# Designing an antibody against ribosomal protein uS19

A loop histidine, with glutamates on either side of it in the sequence, marks this site on small ribosomal subunit protein uS19 from Xanthobacter autotrophicus. The binder is an antibody Fv.

Target sequence: MTRSVWKGPFVDGYLLKKAEAASGSGRRDVIKIWSRRSTILPQFVGLTFGVYNGHKHVPVNVSEEMIGHKFGEFAPTRTYYGHAADKKSKRR

Starting design: VH: QITLKESGPTLVKPTQTLTLTCTVSGFSLTEDWINWIRQPPGKALEWLGVILWFDYKKYNAAFMSRLTITKDNSKNQVVLTMNNMDPVDTATYYCARTGVTRSINYIDYWGQGTLVTVSS VL: DIQMTQSPSSLSASVGDRVTITCKASQDIRNYLAWYQQKPGKAPKLLIYDASNRYTGVPDRFSGSGYGTDFTFTISSLQPEDIATYFCQQRLRLSRTFGQGTKLEIK

All structures and outcomes here are a structural model's predictions, plausible but never measured. Numbering is sequential along each chain. Each variant alters the current lead, initially the starting design.

## Heavy-chain E31A

Problem: Does this CDR-H1 position need its glutamate?

Solution: E31A is predicted to be tolerated, with no gain, and is not kept. Glutamate rests against target K7, while alanine finds no steady partner. Heavy-chain Y56 and K58 also stop packing against target E64, so these contacts seem dispensable.

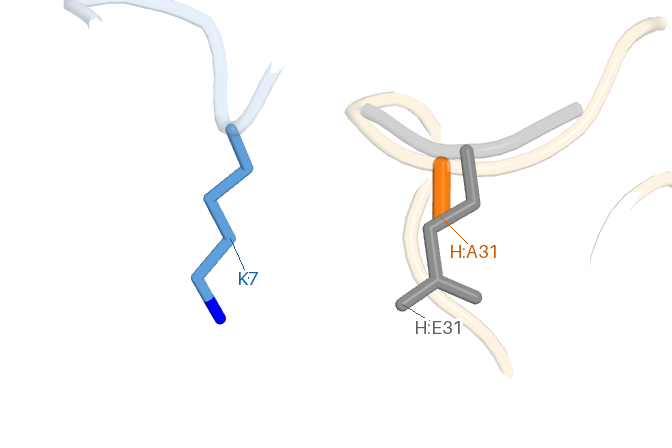
Heavy-chain E31A beside target K7, with the old side chain gray, the new one orange and the target blue. Only one of the repeated predictions is pictured each time, with dashes for its possible hydrogen bonds; the discussion ignores those that don't recur across predictions.

## Light-chain R91Q

Problem: Can neutral glutamine replace this CDR-L3 arginine?

Solution: Predicted binding is sharply reduced with R91Q. The arginine forms a salt bridge with target E73, and its backbone hydrogen-bonds to target H69. Lost charge may be responsible, but the variant cannot be placed reliably.

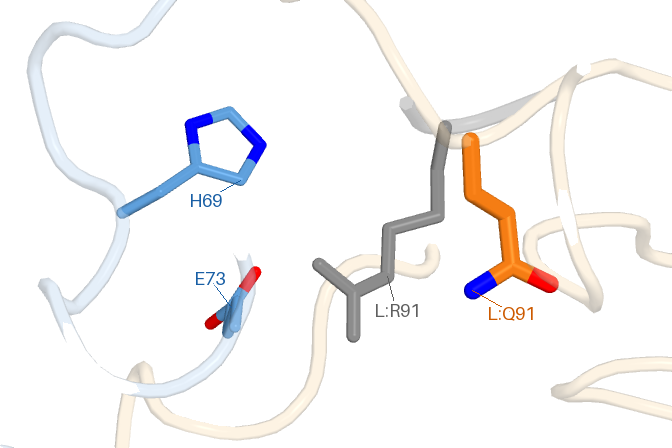
Light-chain R91Q laid onto the earlier pose, with target H69 and E73.

## Heavy-chain W33Q

Problem: What happens when an amide replaces this CDR-H1 indole?

Solution: W33Q comes out far behind in the prediction. Tryptophan lies against target G68, whereas glutamine leaves the binding mode uncertain. Glycine exposes its backbone, which plausibly suits a broad ring better than a flexible polar group.

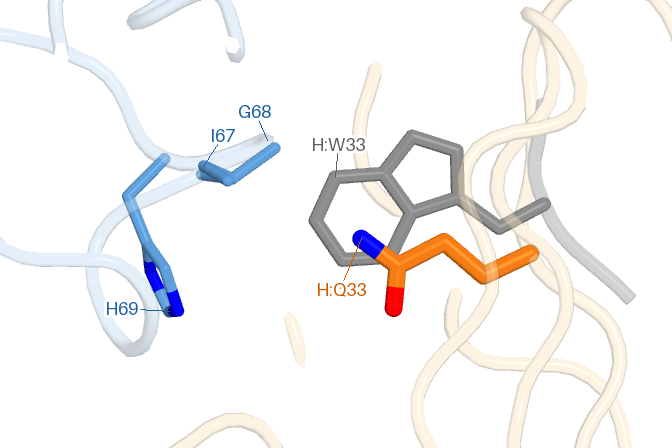
Heavy-chain W33Q with target I67, G68 and H69.

## Light-chain R96S

Problem: How does a small serine fare at this CDR-L3 position?

Solution: The predicted effect of R96S is negative. Arginine hydrogen-bonds to target H69, and serine is probably too short to do so, although no dependable structure confirms this.

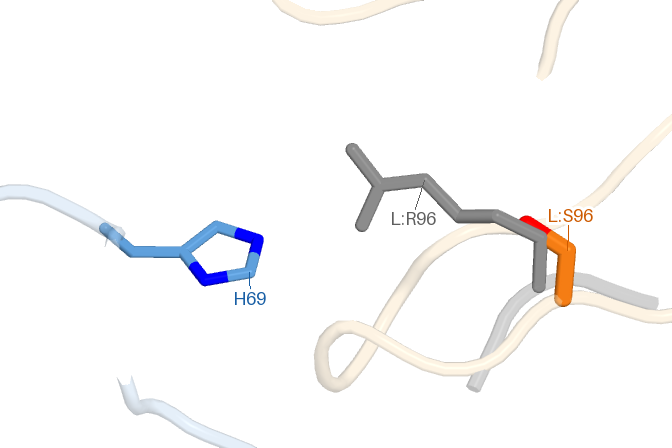
Light-chain R96S laid onto the earlier pose, with target H69.

## Light-chain S95R

Problem: What does an extra positive charge do in CDR-L3?

Solution: S95R is predicted to be damaging. Serine hydrogen-bonds to target E65 through both backbone and side chain. Arginine offers a complementary charge but may be too bulky for that arrangement; its placement is unresolved.

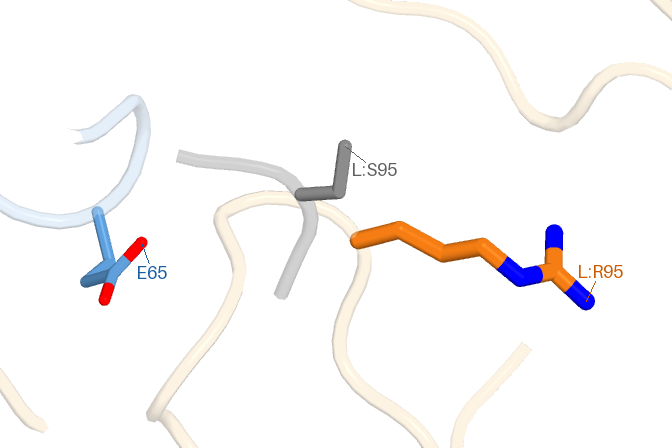
Light-chain S95R with target E65.

## Heavy-chain W53L

Problem: Can leucine stand in for this CDR-H2 tryptophan?

Solution: The modelled interface deteriorates greatly with W53L. Tryptophan spans target P9, T39 and G68, and the variant has no trustworthy pose. Hydrophobicity alone appears insufficient here.

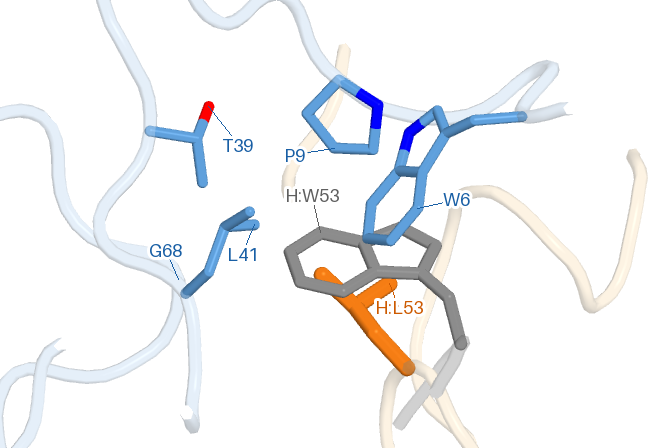
Heavy-chain W53L with target P9, T39 and G68.

## Heavy-chain T30Y

Problem: What follows from enlarging this CDR-H1 threonine to tyrosine?

Solution: T30Y improves predicted binding and becomes the current lead. Both residues only graze target G8, so direct contacts do not explain the gain.

The benefit may be indirect: heavy-chain W33, W53 and T101 gain packing against target I67, P42 and P9, respectively. Meanwhile, light-chain Y32 loses its hydrogen bond to the target E73 backbone.

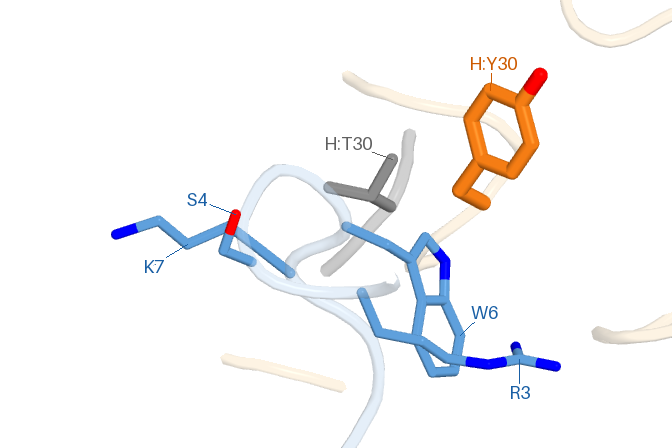
Heavy-chain T30Y with target R3, S4, W6 and K7.

## Heavy-chain F54V

Problem: How does valine compare with phenylalanine in CDR-H2?

Solution: F54V comes out behind in the prediction. In the current lead, phenylalanine touches target W6 and P42; valine reaches only P42. Heavy-chain L52 also loses target I67, and heavy-chain W53 loses target G68, suggesting that the ring helps seat the loop.

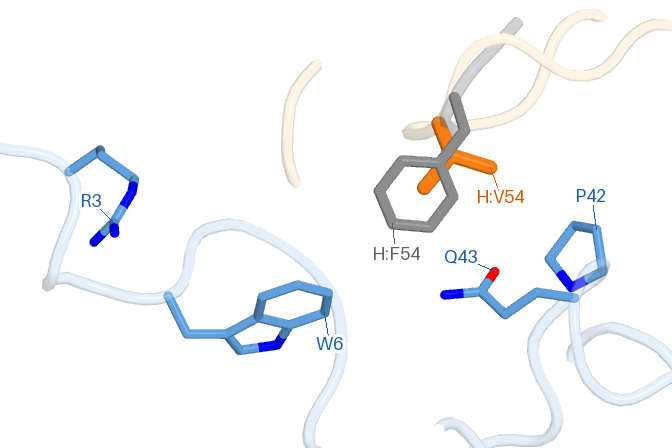
Heavy-chain F54V with target W6 and P42.

## Light-chain L94N

Problem: Does polar asparagine suit this CDR-L3 position?

Solution: L94N is predicted to be severely damaging. Leucine sits against target I67 in the current lead. An amide of similar size probably cannot replace that hydrophobic contact, though the variant's pose is too uncertain to tell.

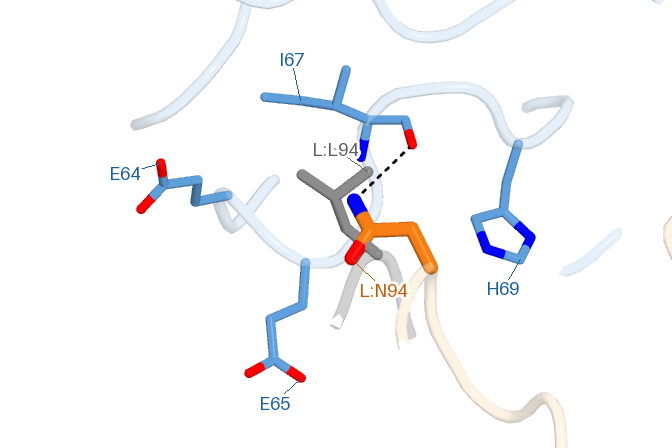
Light-chain L94N with target E64, E65, I67 and H69.

## Light-chain Y32H

Problem: What changes when this CDR-L1 tyrosine becomes histidine?

Solution: Y32H has a strongly negative predicted effect. Tyrosine hydrogen-bonds to target E73 in the current lead, though no longer to its backbone. Histidine may lack the reach, but no reliable complex emerges.

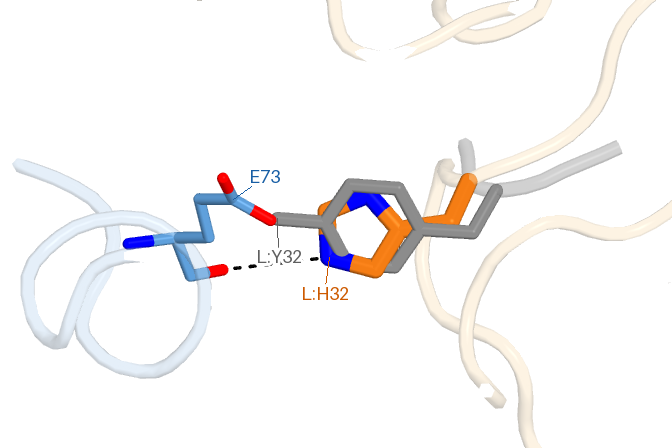
Light-chain Y32H with target E73.

## Heavy-chain F54Y

Problem: What does a hydroxyl do on this CDR-H2 ring?

Solution: The modelled interface improves, and F54Y joins T30Y in the current lead. The ring leaves target W6 and P42 for G8, P9 and L41, adding a hydrogen bond to the P9 backbone that may anchor it.

The pose shifts. Heavy-chain V100 meets target G68, and heavy-chain N105 touches target H69 and hydrogen-bonds to the target I67 backbone. In exchange, heavy-chain W33 and L52 lose target G68 and I67, respectively, and heavy-chain Y56 loses its hydrogen bond to target E64.

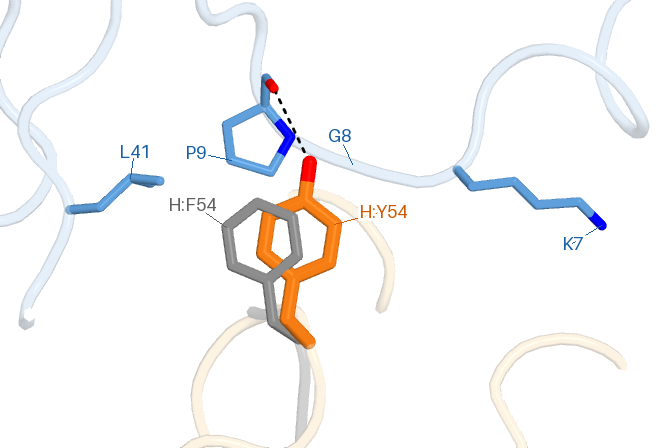
Heavy-chain F54Y with target G8, P9 and L41, the old binder laid onto the new pose.

## Heavy-chain W53F

Problem: Can phenylalanine stand in for this CDR-H2 tryptophan?

Solution: W53F is predicted to be advantageous and is carried forward. Phenylalanine keeps target P9, T39, L41 and G68 while releasing P42 and I67. Heavy-chain Y56 gains a hydrogen bond to target Q43, and light-chain R93 a salt bridge with target E64.

The smaller ring may let its neighbours settle while preserving the flat face that leucine, tried in the starting design, lacks.

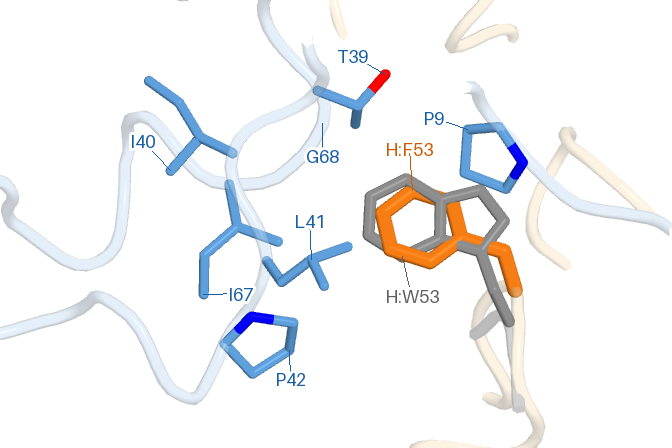
Heavy-chain W53F with target P9, T39, L41 and G68, the old binder laid onto the new pose.

## Heavy-chain Y30W

Problem: How does a larger aromatic fare at this CDR-H1 position?

Solution: Y30W reduces predicted binding. Tyrosine now lies along target S4 and K7, whereas tryptophan contacts W6, K7 and G8. Despite new packing by heavy-chain F53, heavy-chain Y54 trades target G8 and P9, hydrogen bond included, for W6. The bulkier ring may dislodge that anchor.

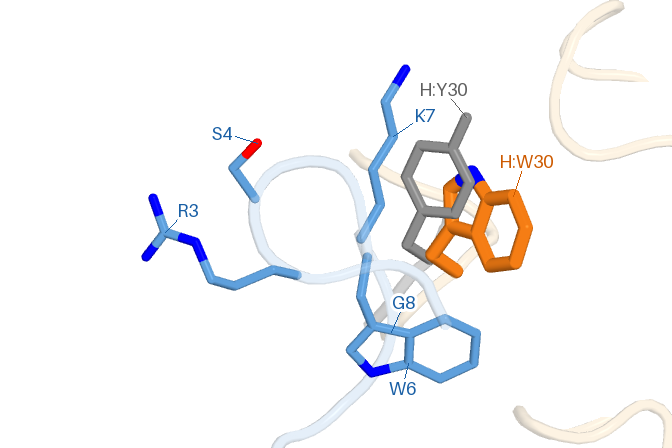
Heavy-chain Y30W with target S4, W6, K7 and G8.

## Heavy-chain Y54M

Problem: Can flexible methionine replace this CDR-H2 tyrosine?

Solution: The modelled interface deteriorates with Y54M. Methionine keeps target L41 but loses G8 and P9, probably for want of a ring and hydroxyl. The pose shifts, and light-chain R30 and R93 lose their salt bridges, although heavy-chain K58 gains one with target E64.

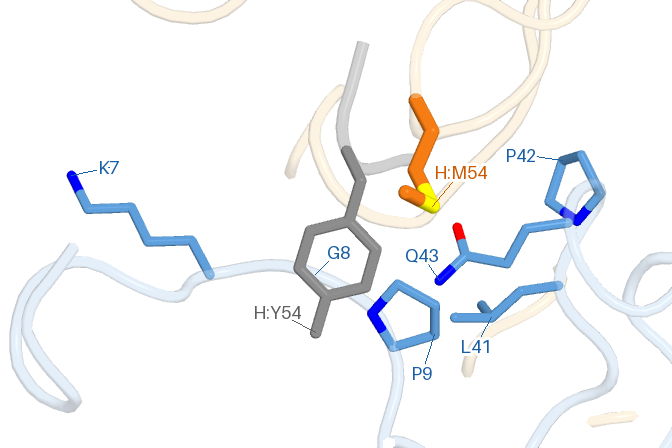
Heavy-chain Y54M with target G8, P9 and L41.

## Light-chain R30I

Problem: What happens when this CDR-L1 arginine becomes hydrophobic?

Solution: R30I falls behind in the prediction. Arginine pairs with target E65, while isoleucine only brushes target R91. The pose moves, and although heavy-chain L52 and F53 gain packing, heavy-chain Y54 loses target G8 and P9. The salt bridge may help orient the whole Fv.

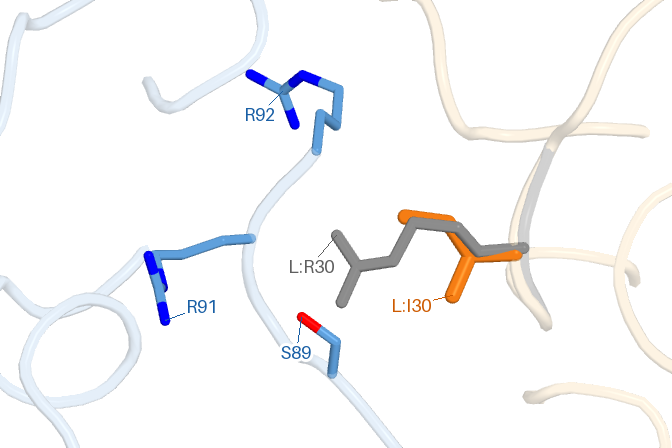
Light-chain R30I with target S89, R91 and R92, the old binder laid onto the new pose.

## Heavy-chain Y30T

Problem: With CDR-H2 altered, what does restoring the original threonine do?

Solution: Y30T greatly reduces predicted binding. Threonine retains target K7 but loses S4. The pose shifts, breaking the heavy-chain Y56 hydrogen bond to target Q43 and the light-chain R93 salt bridge with target E64. Tyrosine seems to matter more now than when first introduced.

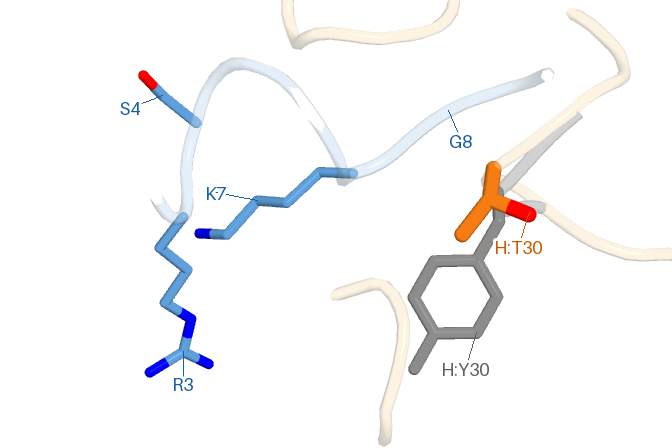
Heavy-chain Y30T with target S4 and K7.

## Heavy-chain Y54V

Problem: How does valine compare with tyrosine in the present CDR-H2?

Solution: The predicted effect of Y54V is strongly negative. Valine touches target W6 and P42 instead of G8, P9 and L41, and the backbone hydrogen bond disappears. In the shifted pose, heavy-chain N105 leaves target H69, and the polar links from heavy-chain Y56 and light-chain R93 break. Valine is probably too short to hold this arrangement.

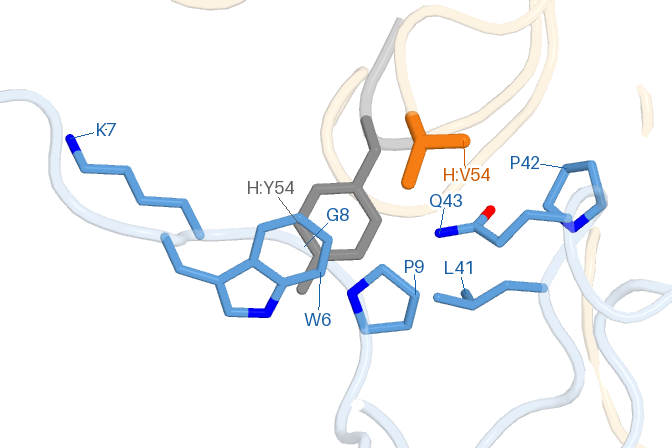
Heavy-chain Y54V with target W6, G8, P9, L41 and P42.

## Heavy-chain T30Y/W53F/F54Y

The best design combines these swaps with an unchanged light chain. It comes out far ahead of the start in the prediction, with moderate confidence in its interface.

Final design: VH: QITLKESGPTLVKPTQTLTLTCTVSGFSLYEDWINWIRQPPGKALEWLGVILFYDYKKYNAAFMSRLTITKDNSKNQVVLTMNNMDPVDTATYYCARTGVTRSINYIDYWGQGTLVTVSS VL: DIQMTQSPSSLSASVGDRVTITCKASQDIRNYLAWYQQKPGKAPKLLIYDASNRYTGVPDRFSGSGYGTDFTFTISSLQPEDIATYFCQQRLRLSRTFGQGTKLEIK

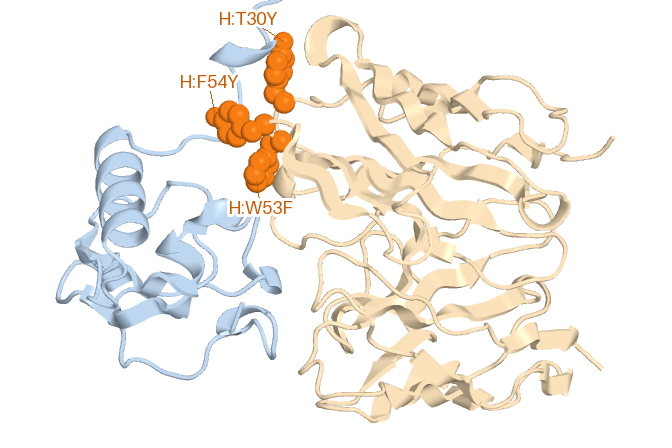
The final complex, with the target pale blue, the binder pale orange and side chains that differ from the start as orange spheres.

## What this target wants

The predictions favor heavy-chain aromatics of particular sizes: tyrosine at 30 against target S4 and K7, phenylalanine at 53 across target P9, T39, L41 and G68, and tyrosine at 54 bonded to the target P9 backbone. They also favor keeping heavy-chain W33, which ends up against target I67.

On the light chain, they favor R30 paired with target E65, R91 hydrogen-bonded to target H69 and the E65 backbone, Y32 against E65, and hydrophobic L94 against target I67. Light-chain R93 pairs with target E64, but no swap tests it. Light-chain S95 and R96 are preferred too, on evidence from the starting pose only.

The predictions argue against non-aromatic residues at heavy-chain 53 and 54, threonine or tryptophan at heavy-chain 30, amides at heavy-chain 33 or light-chain 94, and removing the tested light-chain arginines.